Fitting a nanobody to the helices of a GTA-gp10-like tail tube protein

How does a small binder grip a mostly helical surface where greasy side chains sit among charged ones? Leucine, isoleucine and valine offer carbon to bury, but covering the neighbouring arginine and glutamates can cost them their water. That is the problem posed by this site on the tail tube GTA-gp10-like protein, and the binder is a 125-residue nanobody. Every structure and every effect on binding here comes from computer prediction, not measurement.

The target, possibly one domain of the full protein: MAIEEKPFPLDVNEARGEVALWVDDVPLVLAAEMGRLSAVSTRLQCKSLNDLFLRLSDVEAAATVAGIELLTVKGKPLEAITKLKLKHFGDCRVAFLAVLAHHFDGEDPGNVEAADKAA

The starting nanobody: QVQLVESGGGSVQAGGSLRLSCAASGKIGNIIFMGWFRQAPGKEREGVAALFLDDGSKYYADSVKGRFTVSLDNAKNTVYLQMNSLKPEDTALYYCAALPEEDDPDDDELLQTYWGQGTQVTVSA

Predicted starting complex, target first:
Amino acid sequence: MAIEEKPFPLDVNEARGEVALWVDDVPLVLAAEMGRLSAVSTRLQCKSLNDLFLRLSDVEAAATVAGIELLTVKGKPLEAITKLKLKHFGDCRVAFLAVLAHHFDGEDPGNVEAADKAA
Amino acid sequence: QVQLVESGGGSVQAGGSLRLSCAASGKIGNIIFMGWFRQAPGKEREGVAALFLDDGSKYYADSVKGRFTVSLDNAKNTVYLQMNSLKPEDTALYYCAALPEEDDPDDDELLQTYWGQGTQVTVSA
Repeated sequence: MAIEEKPFPLDVNEARGEVALWVDDVPLVLAAEMGRLSAVSTRLQCKSLNDLFLRLSDVEAAATVAGIELLTVKGKPLEAITKLKLKHFGDCRVAFLAVLAHHFDGEDPGNVEAADKAA
Repeated sequence: QVQLVESGGGSVQAGGSLRLSCAASGKIGNIIFMGWFRQAPGKEREGVAALFLDDGSKYYADSVKGRFTVSLDNAKNTVYLQMNSLKPEDTALYYCAALPEEDDPDDDELLQTYWGQGTQVTVSA
């Protein structure tokens, strides 16, 4: 199904490290507070931070579902999970890694201004 | 292929309780989650509650948190939804969903959500 590009319908606080993600037609906002990252790591039984990065960056259903469920701060993660297909894993991986990058590059992403990409 | 059979729907007055059941059968490999969704007339289907089988954690939509409880009988591959303090707004067709992880490397679809046919819940004022 071809979907025309449309505005993202949820508020995304990029200064706090929130990241937008579409899964099919379901919009989500992700964030990686340490509690949420710990929940993902525990769910997946990760042994290290590197293991967590690998699991979230791989084409792996259980890890991707955990990322969607546990990192979503706005939106409807269960609906997204039910529409998840292999073609969505790339976008999910990019979003998960962006969330992790904000967390580990600093805890105040206000220094990383969101560029006005529409201009 | 997974078959899901819901039961336990019915009519109840506001403040009442119902317990829905969803039995899974068929090729039941590693199940990532089982959960409940609902659709009222003229509305989009929405997620209600789910149980993630990796660690037994549970998810609830805000509208049902504190009133609904999801649980699993692992021996019977059956998920339950205990619905307490029901409100007329809970009236909907309730669907069970399951997401097994496919383990067939020849299958292009690693993920496929299976749906039941639904069970009606009606809550009178």

Numbering runs sequentially along each chain, not by an antibody scheme. In the starting model, all three of the nanobody's binding loops (CDR1 to CDR3) and part of its framework meet the target. Each mutant is built from, and compared with, the best design so far, called the working design.

Mutant 1. Once A50Y, S57E and T113S are introduced, the predicted interaction with the target weakens sharply. Beforehand, CDR2's Ala50 rests against target Leu78, Ser57 hydrogen-bonds to target Arg43, and CDR3's Thr113 both touches and hydrogen-bonds to target Thr82. The mutant has no reliable placement. Tyrosine may be too large for the alanine's space, but the three mutations cannot be separated.

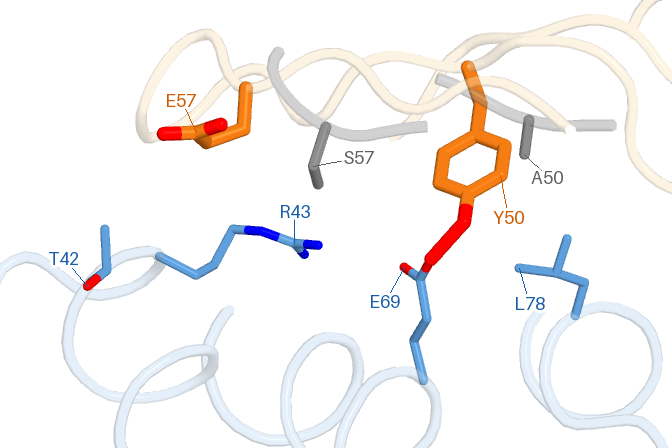
A50Y and S57E near target Arg43, Glu69 and Leu78, with old side chains gray, new ones orange and target residues blue. Throughout, dashed lines are the polar contacts of just the one model drawn; the text follows the consensus of the predictions, so the two can differ.

Mutant 2. The combination F52P, L99V and L110R renders the binder less potent in the prediction. Phe52, in CDR2, spans target Arg43, Val65, Glu69, Leu78 and Ile81, whereas proline keeps only Arg43. Binder Ser57 also loses its hydrogen bond, though binder Phe33 picks up Leu78. CDR3 positions 99 and 110 make only glancing contact before and after, so the missing ring is the likeliest cause.

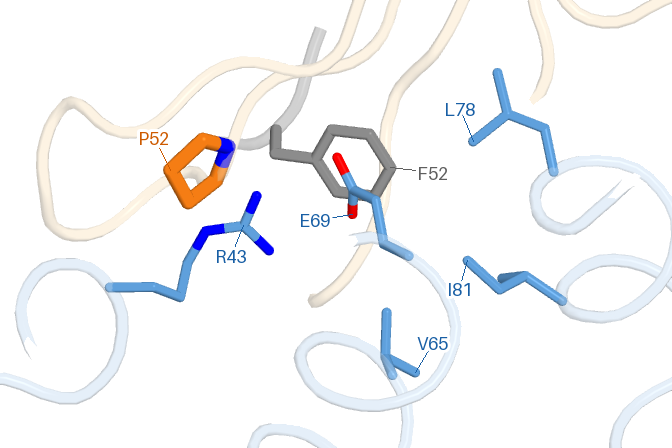
F52P with target Arg43, Val65, Glu69, Leu78 and Ile81.

Mutant 3. Introduce F52M and S57F and what you get is a steep decline in predicted binding. The model no longer settles on a docking arrangement. Flexible methionine replaces the broad ring at 52, while a bulky ring replaces the serine bonded to target Arg43, and either could be responsible.

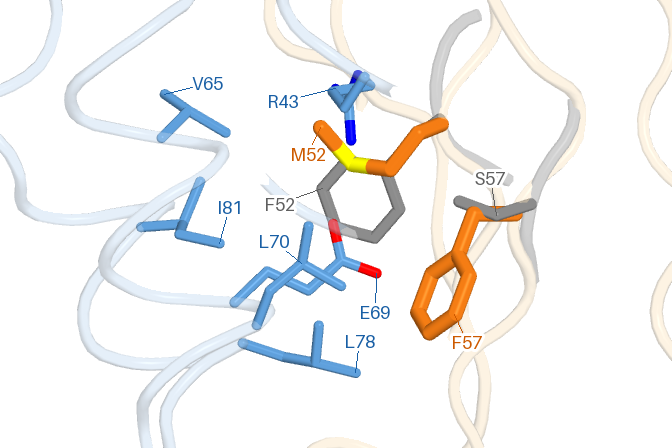
F52M and S57F with target Arg43, Val65, Glu69 and Leu78.

Mutant 4. With S57G and D108E in place, the modelled interaction strengthens. Gly57 gives up the hydrogen bond and only grazes target Arg43, and CDR3's Glu108 loses the aspartate's faint contact with target Leu86. Meanwhile, binder Leu111 gains a backbone hydrogen bond to target Lys85. The loops may be settling more comfortably, though neither mutation can take sole credit. Both enter the working design.

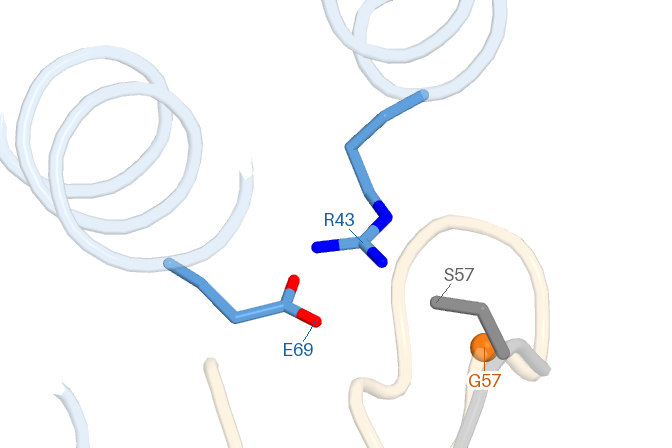
S57G beside target Arg43 and Glu69.

Mutant 5. Together, E101F, L110V and L111W leave the binder far less potent by prediction. In this stretch of CDR3, Glu101 lies against target Ala61, Leu110 skims target Leu86, and Leu111 nestles among target Ala61, Leu84, Lys85 and Phe89. No dependable complex emerges afterwards. The two new aromatic side chains may overcrowd the area around Ala61.

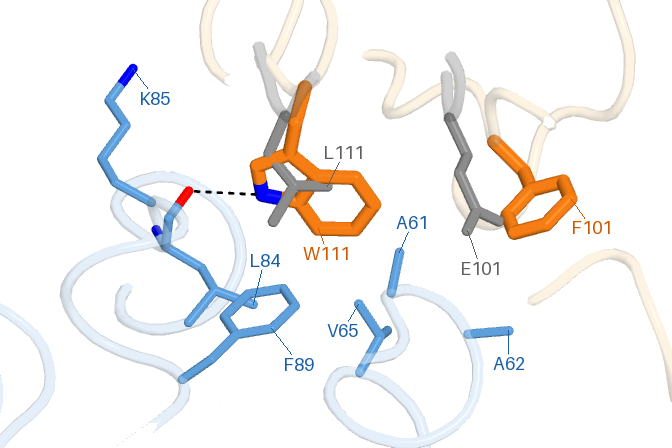
L111W and E101F with target Ala61, Leu84, Lys85 and Phe89.

Mutant 6. Make F52N alone and the result is a large drop in computed binding. Asparagine merely brushes target Arg43 and Glu69 and leaves Val65, Leu78 and Ile81 altogether. Binder Phe33 reaches Leu78 but evidently cannot compensate. A small polar amide seems a poor substitute for a ring that covers both hydrophobic residues and the flanks of charged ones.

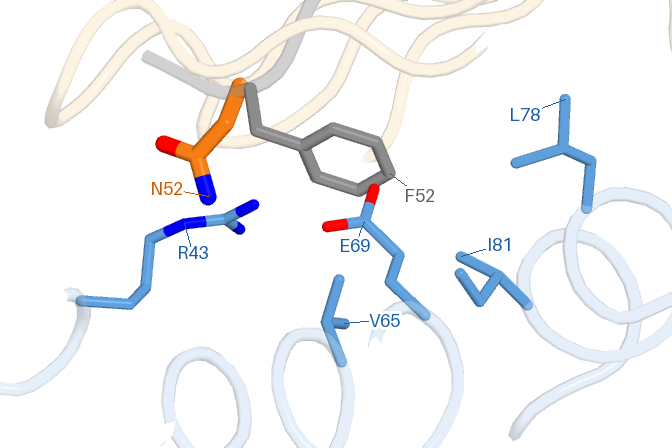
F52N with target Arg43, Val65, Glu69, Leu78 and Ile81.

Mutant 7. Once Y59G is made, the predicted interaction weakens greatly. CDR2's Tyr59 lies over target Pro77 and Leu78, and glycine keeps no lasting contact, although binder Phe33 again meets Leu78. Aromatic rings stack well against proline, so the loss probably reflects that uncovered surface, perhaps along with a looser backbone.

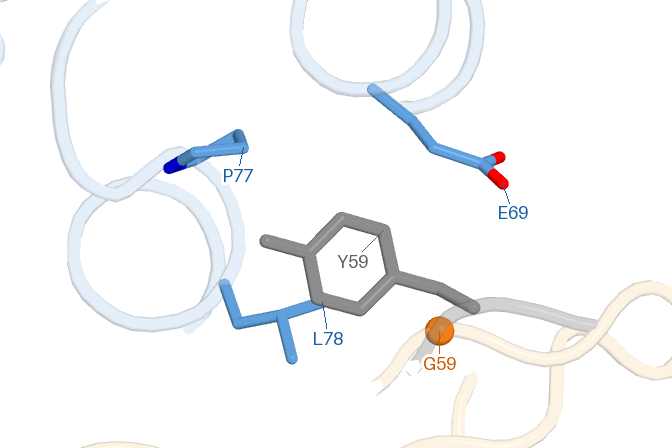
Y59G with target Glu69, Pro77 and Leu78.

Mutant 8. F52L makes the binder much less potent in the model. The phenylalanine's contacts, from target Arg43 across to Ile81, give way to an uncertain placement. Leucine is hydrophobic too, but shorter and branched, which suggests that this position needs the ring's flat shape and reach as well as its greasiness.

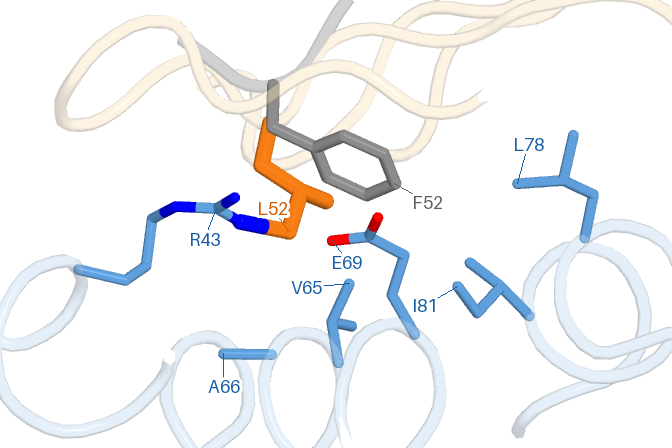
F52L with target Arg43, Val65, Glu69, Leu78 and Ile81.

Mutant 9. Introduce I32M, D55H and L111M and predicted binding falls a long way. In CDR1, Met32 keeps target Ala61 and Ala62 but loses Val65. In CDR2, His55 still touches target Arg43, without the aspartate's salt bridge. Met111 retains the leucine's hydrophobic neighbours but loses target Lys85 and its backbone hydrogen bond. Binder Phe33 gains Leu78, yet each mutation gives something up, and any of them could matter.

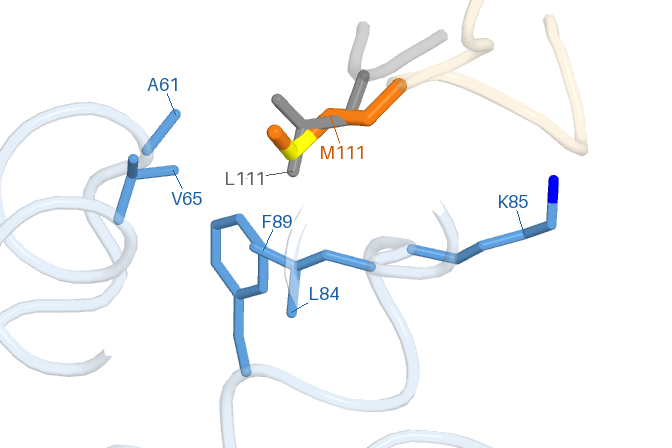
L111M with target Ala61, Leu84, Lys85 and Phe89.

Mutant 10. When F52Y and G57L go in, the computed interaction becomes much weaker, with no trustworthy binding geometry. Tyrosine keeps the ring but adds a hydroxyl that needs room and a partner, and leucine adds bulk where glycine only grazes target Arg43. Crowding is plausible, but this pair does not show whether tyrosine alone would be tolerated.

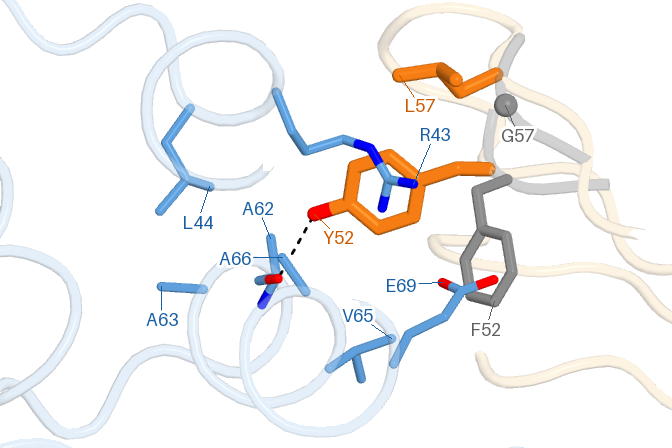
F52Y and G57L with target Arg43, Val65, Ala66 and Glu69.

Mutant 11. D54A renders the binder more potent, according to the prediction. CDR2's Asp54 has only light contact with target Arg43, Gln45 and Ala62, and alanine keeps that with Arg43 and Gln45. No new contact explains the gain. One possibility is that the aspartate pays to shed water without earning a salt bridge, which neighbouring Asp55 already supplies. The working design takes on D54A.

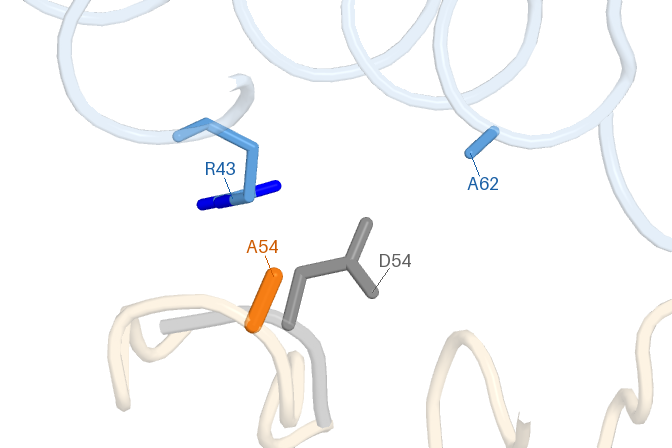
D54A near target Arg43 and Ala62.

Mutant 12. Add G29S, M34L and T113I and what you get is an improvement in modelled binding. CDR1 positions 29 and 34 have no lasting target contact before or after. Ile113 sits against target Thr82 as the threonine did, keeping a branched shape while offering more carbon. The gain, which could also come from indirect effects on CDR1, arrives despite binder Glu101 now lying near the like-charged target Glu60. All three mutations are carried forward.

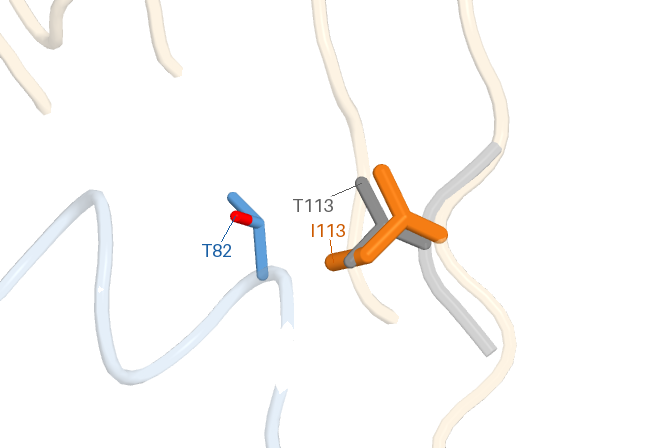
T113I against target Thr82.

Mutant 13. Once F52R, D55K and L99V are introduced, the predicted interaction weakens drastically, and the model cannot place the binder with confidence. In the working design, Phe52 now covers target Arg43, Val65 and Glu69, Asp55 pairs with Arg43, and Leu99 skims target Val65 and Ile81. Putting two positive charges by Arg43 probably trades attraction for repulsion, on top of removing the ring.

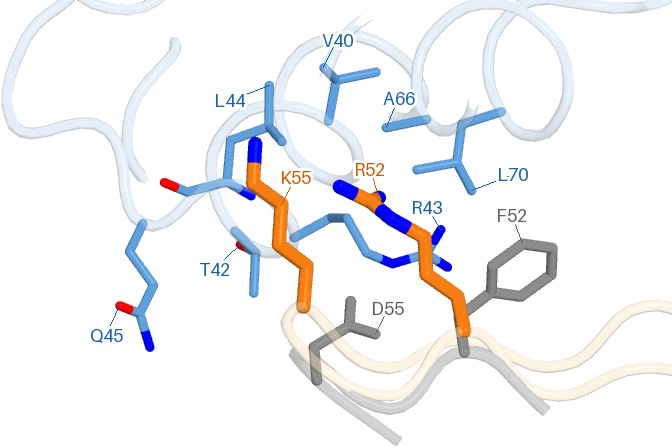
F52R and D55K, laid onto the earlier design's pose, near target Thr42, Arg43 and Gln45.

Mutant 14. The set I32L, A54Y and E101Y makes the binder far less potent in the calculation, leaving no convincing complex. Ile32 had fitted against target Ala61, Ala62 and Val65, with Ala54 just reaching Arg43. Replacing Glu101 removes a charge from beside target Glu60, but any benefit may be swamped by the altered branching at 32 or the bulk of the tyrosines.

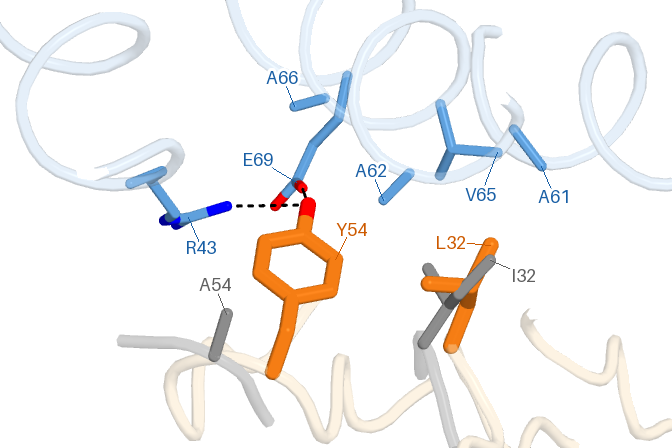
I32L and A54Y with target Arg43, Ala61, Ala62 and Val65.

Mutant 15. Try F52L on the updated working design and the result is again a severe decline in predicted binding. The ring's contacts with target Arg43, Val65 and Glu69 give way to an unresolved placement. The gains made elsewhere apparently do not make phenylalanine dispensable.

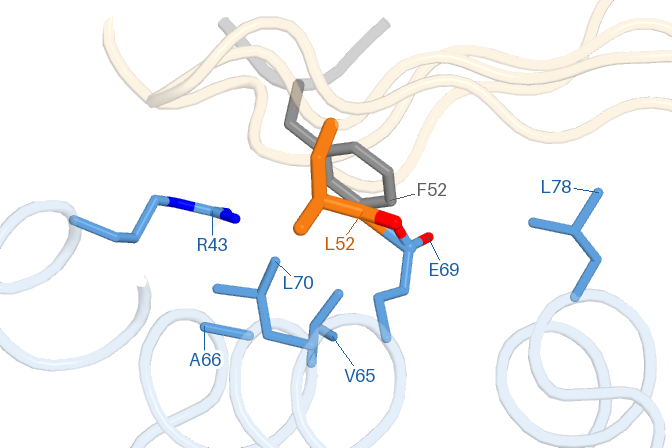
F52L with target Arg43, Val65, Ala66 and Glu69.

Mutant 16. With K58T, D104E and E109D introduced, the modelled interaction persists essentially unaltered. CDR2 position 58 only brushes target Glu69, as either lysine or threonine, so its charge appears to contribute little. The two CDR3 swaps keep their negative charge and stay clear of the target. The working design is unchanged.

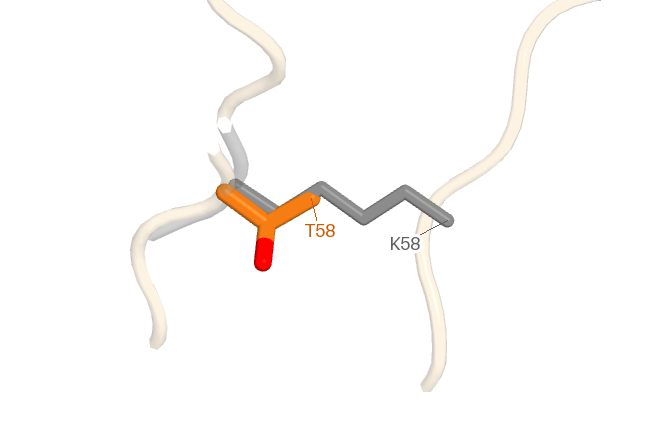
K58T, with no target residue close enough to be drawn.

Mutant 17. D104E and E109D by themselves render the binder neither clearly more nor less potent in the prediction. Neither position holds on to the target before or after, so changing each side chain's length by a carbon probably has little to disturb. They are not adopted.

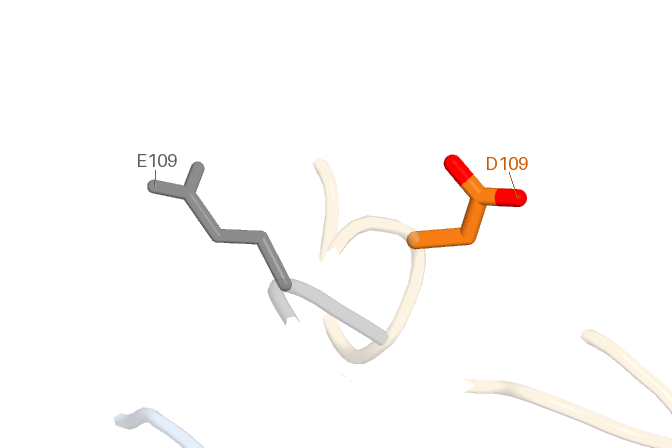
E109D, with the old binder laid onto the new pose and no target residue close enough to be drawn.

The best design overall is mutant 12, which carries G29S, M34L, D54A, S57G, D108E and T113I. It is predicted to bind far better than the starting nanobody, with a confidently modelled interface.

Its sequence: QVQLVESGGGSVQAGGSLRLSCAASGKISNIIFLGWFRQAPGKEREGVAALFLADGGKYYADSVKGRFTVSLDNAKNTVYLQMNSLKPEDTALYYCAALPEEDDPDDEELLQIYWGQGTQVTVSA

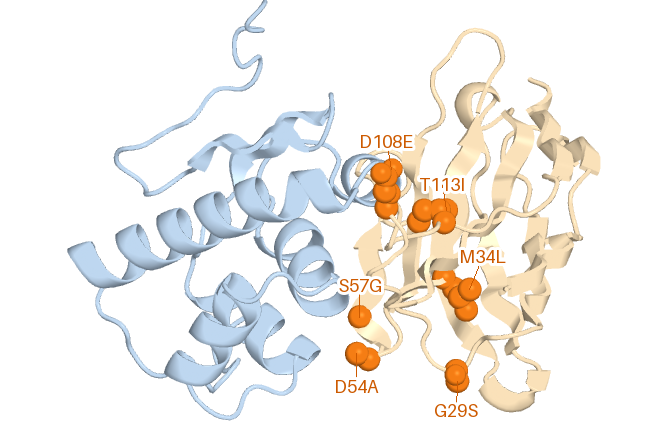
The final complex, with the target pale blue, the binder pale orange and side chains that differ from the start as orange spheres.

So what does this target want? The predictions favor aromatic cover from CDR2: phenylalanine at 52, against target Arg43, Val65 and Glu69, and tyrosine at 59, over target Pro77 and Leu78. Single mutations support these two most directly. They also favor a small, uncharged residue at 54 and, on evidence from combined mutations, glycine at 57 and an aspartate at 55 to pair with Arg43.

Around that core, the favored design keeps branched hydrophobic side chains: Ile32 on target Ala61, Ala62 and Val65, Leu111 on Ala61, Leu84 and Phe89, and Ile113 on Thr82. Binder Phe33, Phe37, Ala50 and Trp115 cover the stretch of target Leu78, Ile81 and Thr82, while binder Gly47 makes a backbone hydrogen bond to target Glu79.

Above all, the predictions argue against giving up the ring at 52 or 59. More tentatively, since these changes came in groups, they disfavor positive charge facing Arg43 and extra bulk at 50, 54, 57, 101 or 111. Conservative swaps at 104 and 109, away from the target, are expected to make little difference.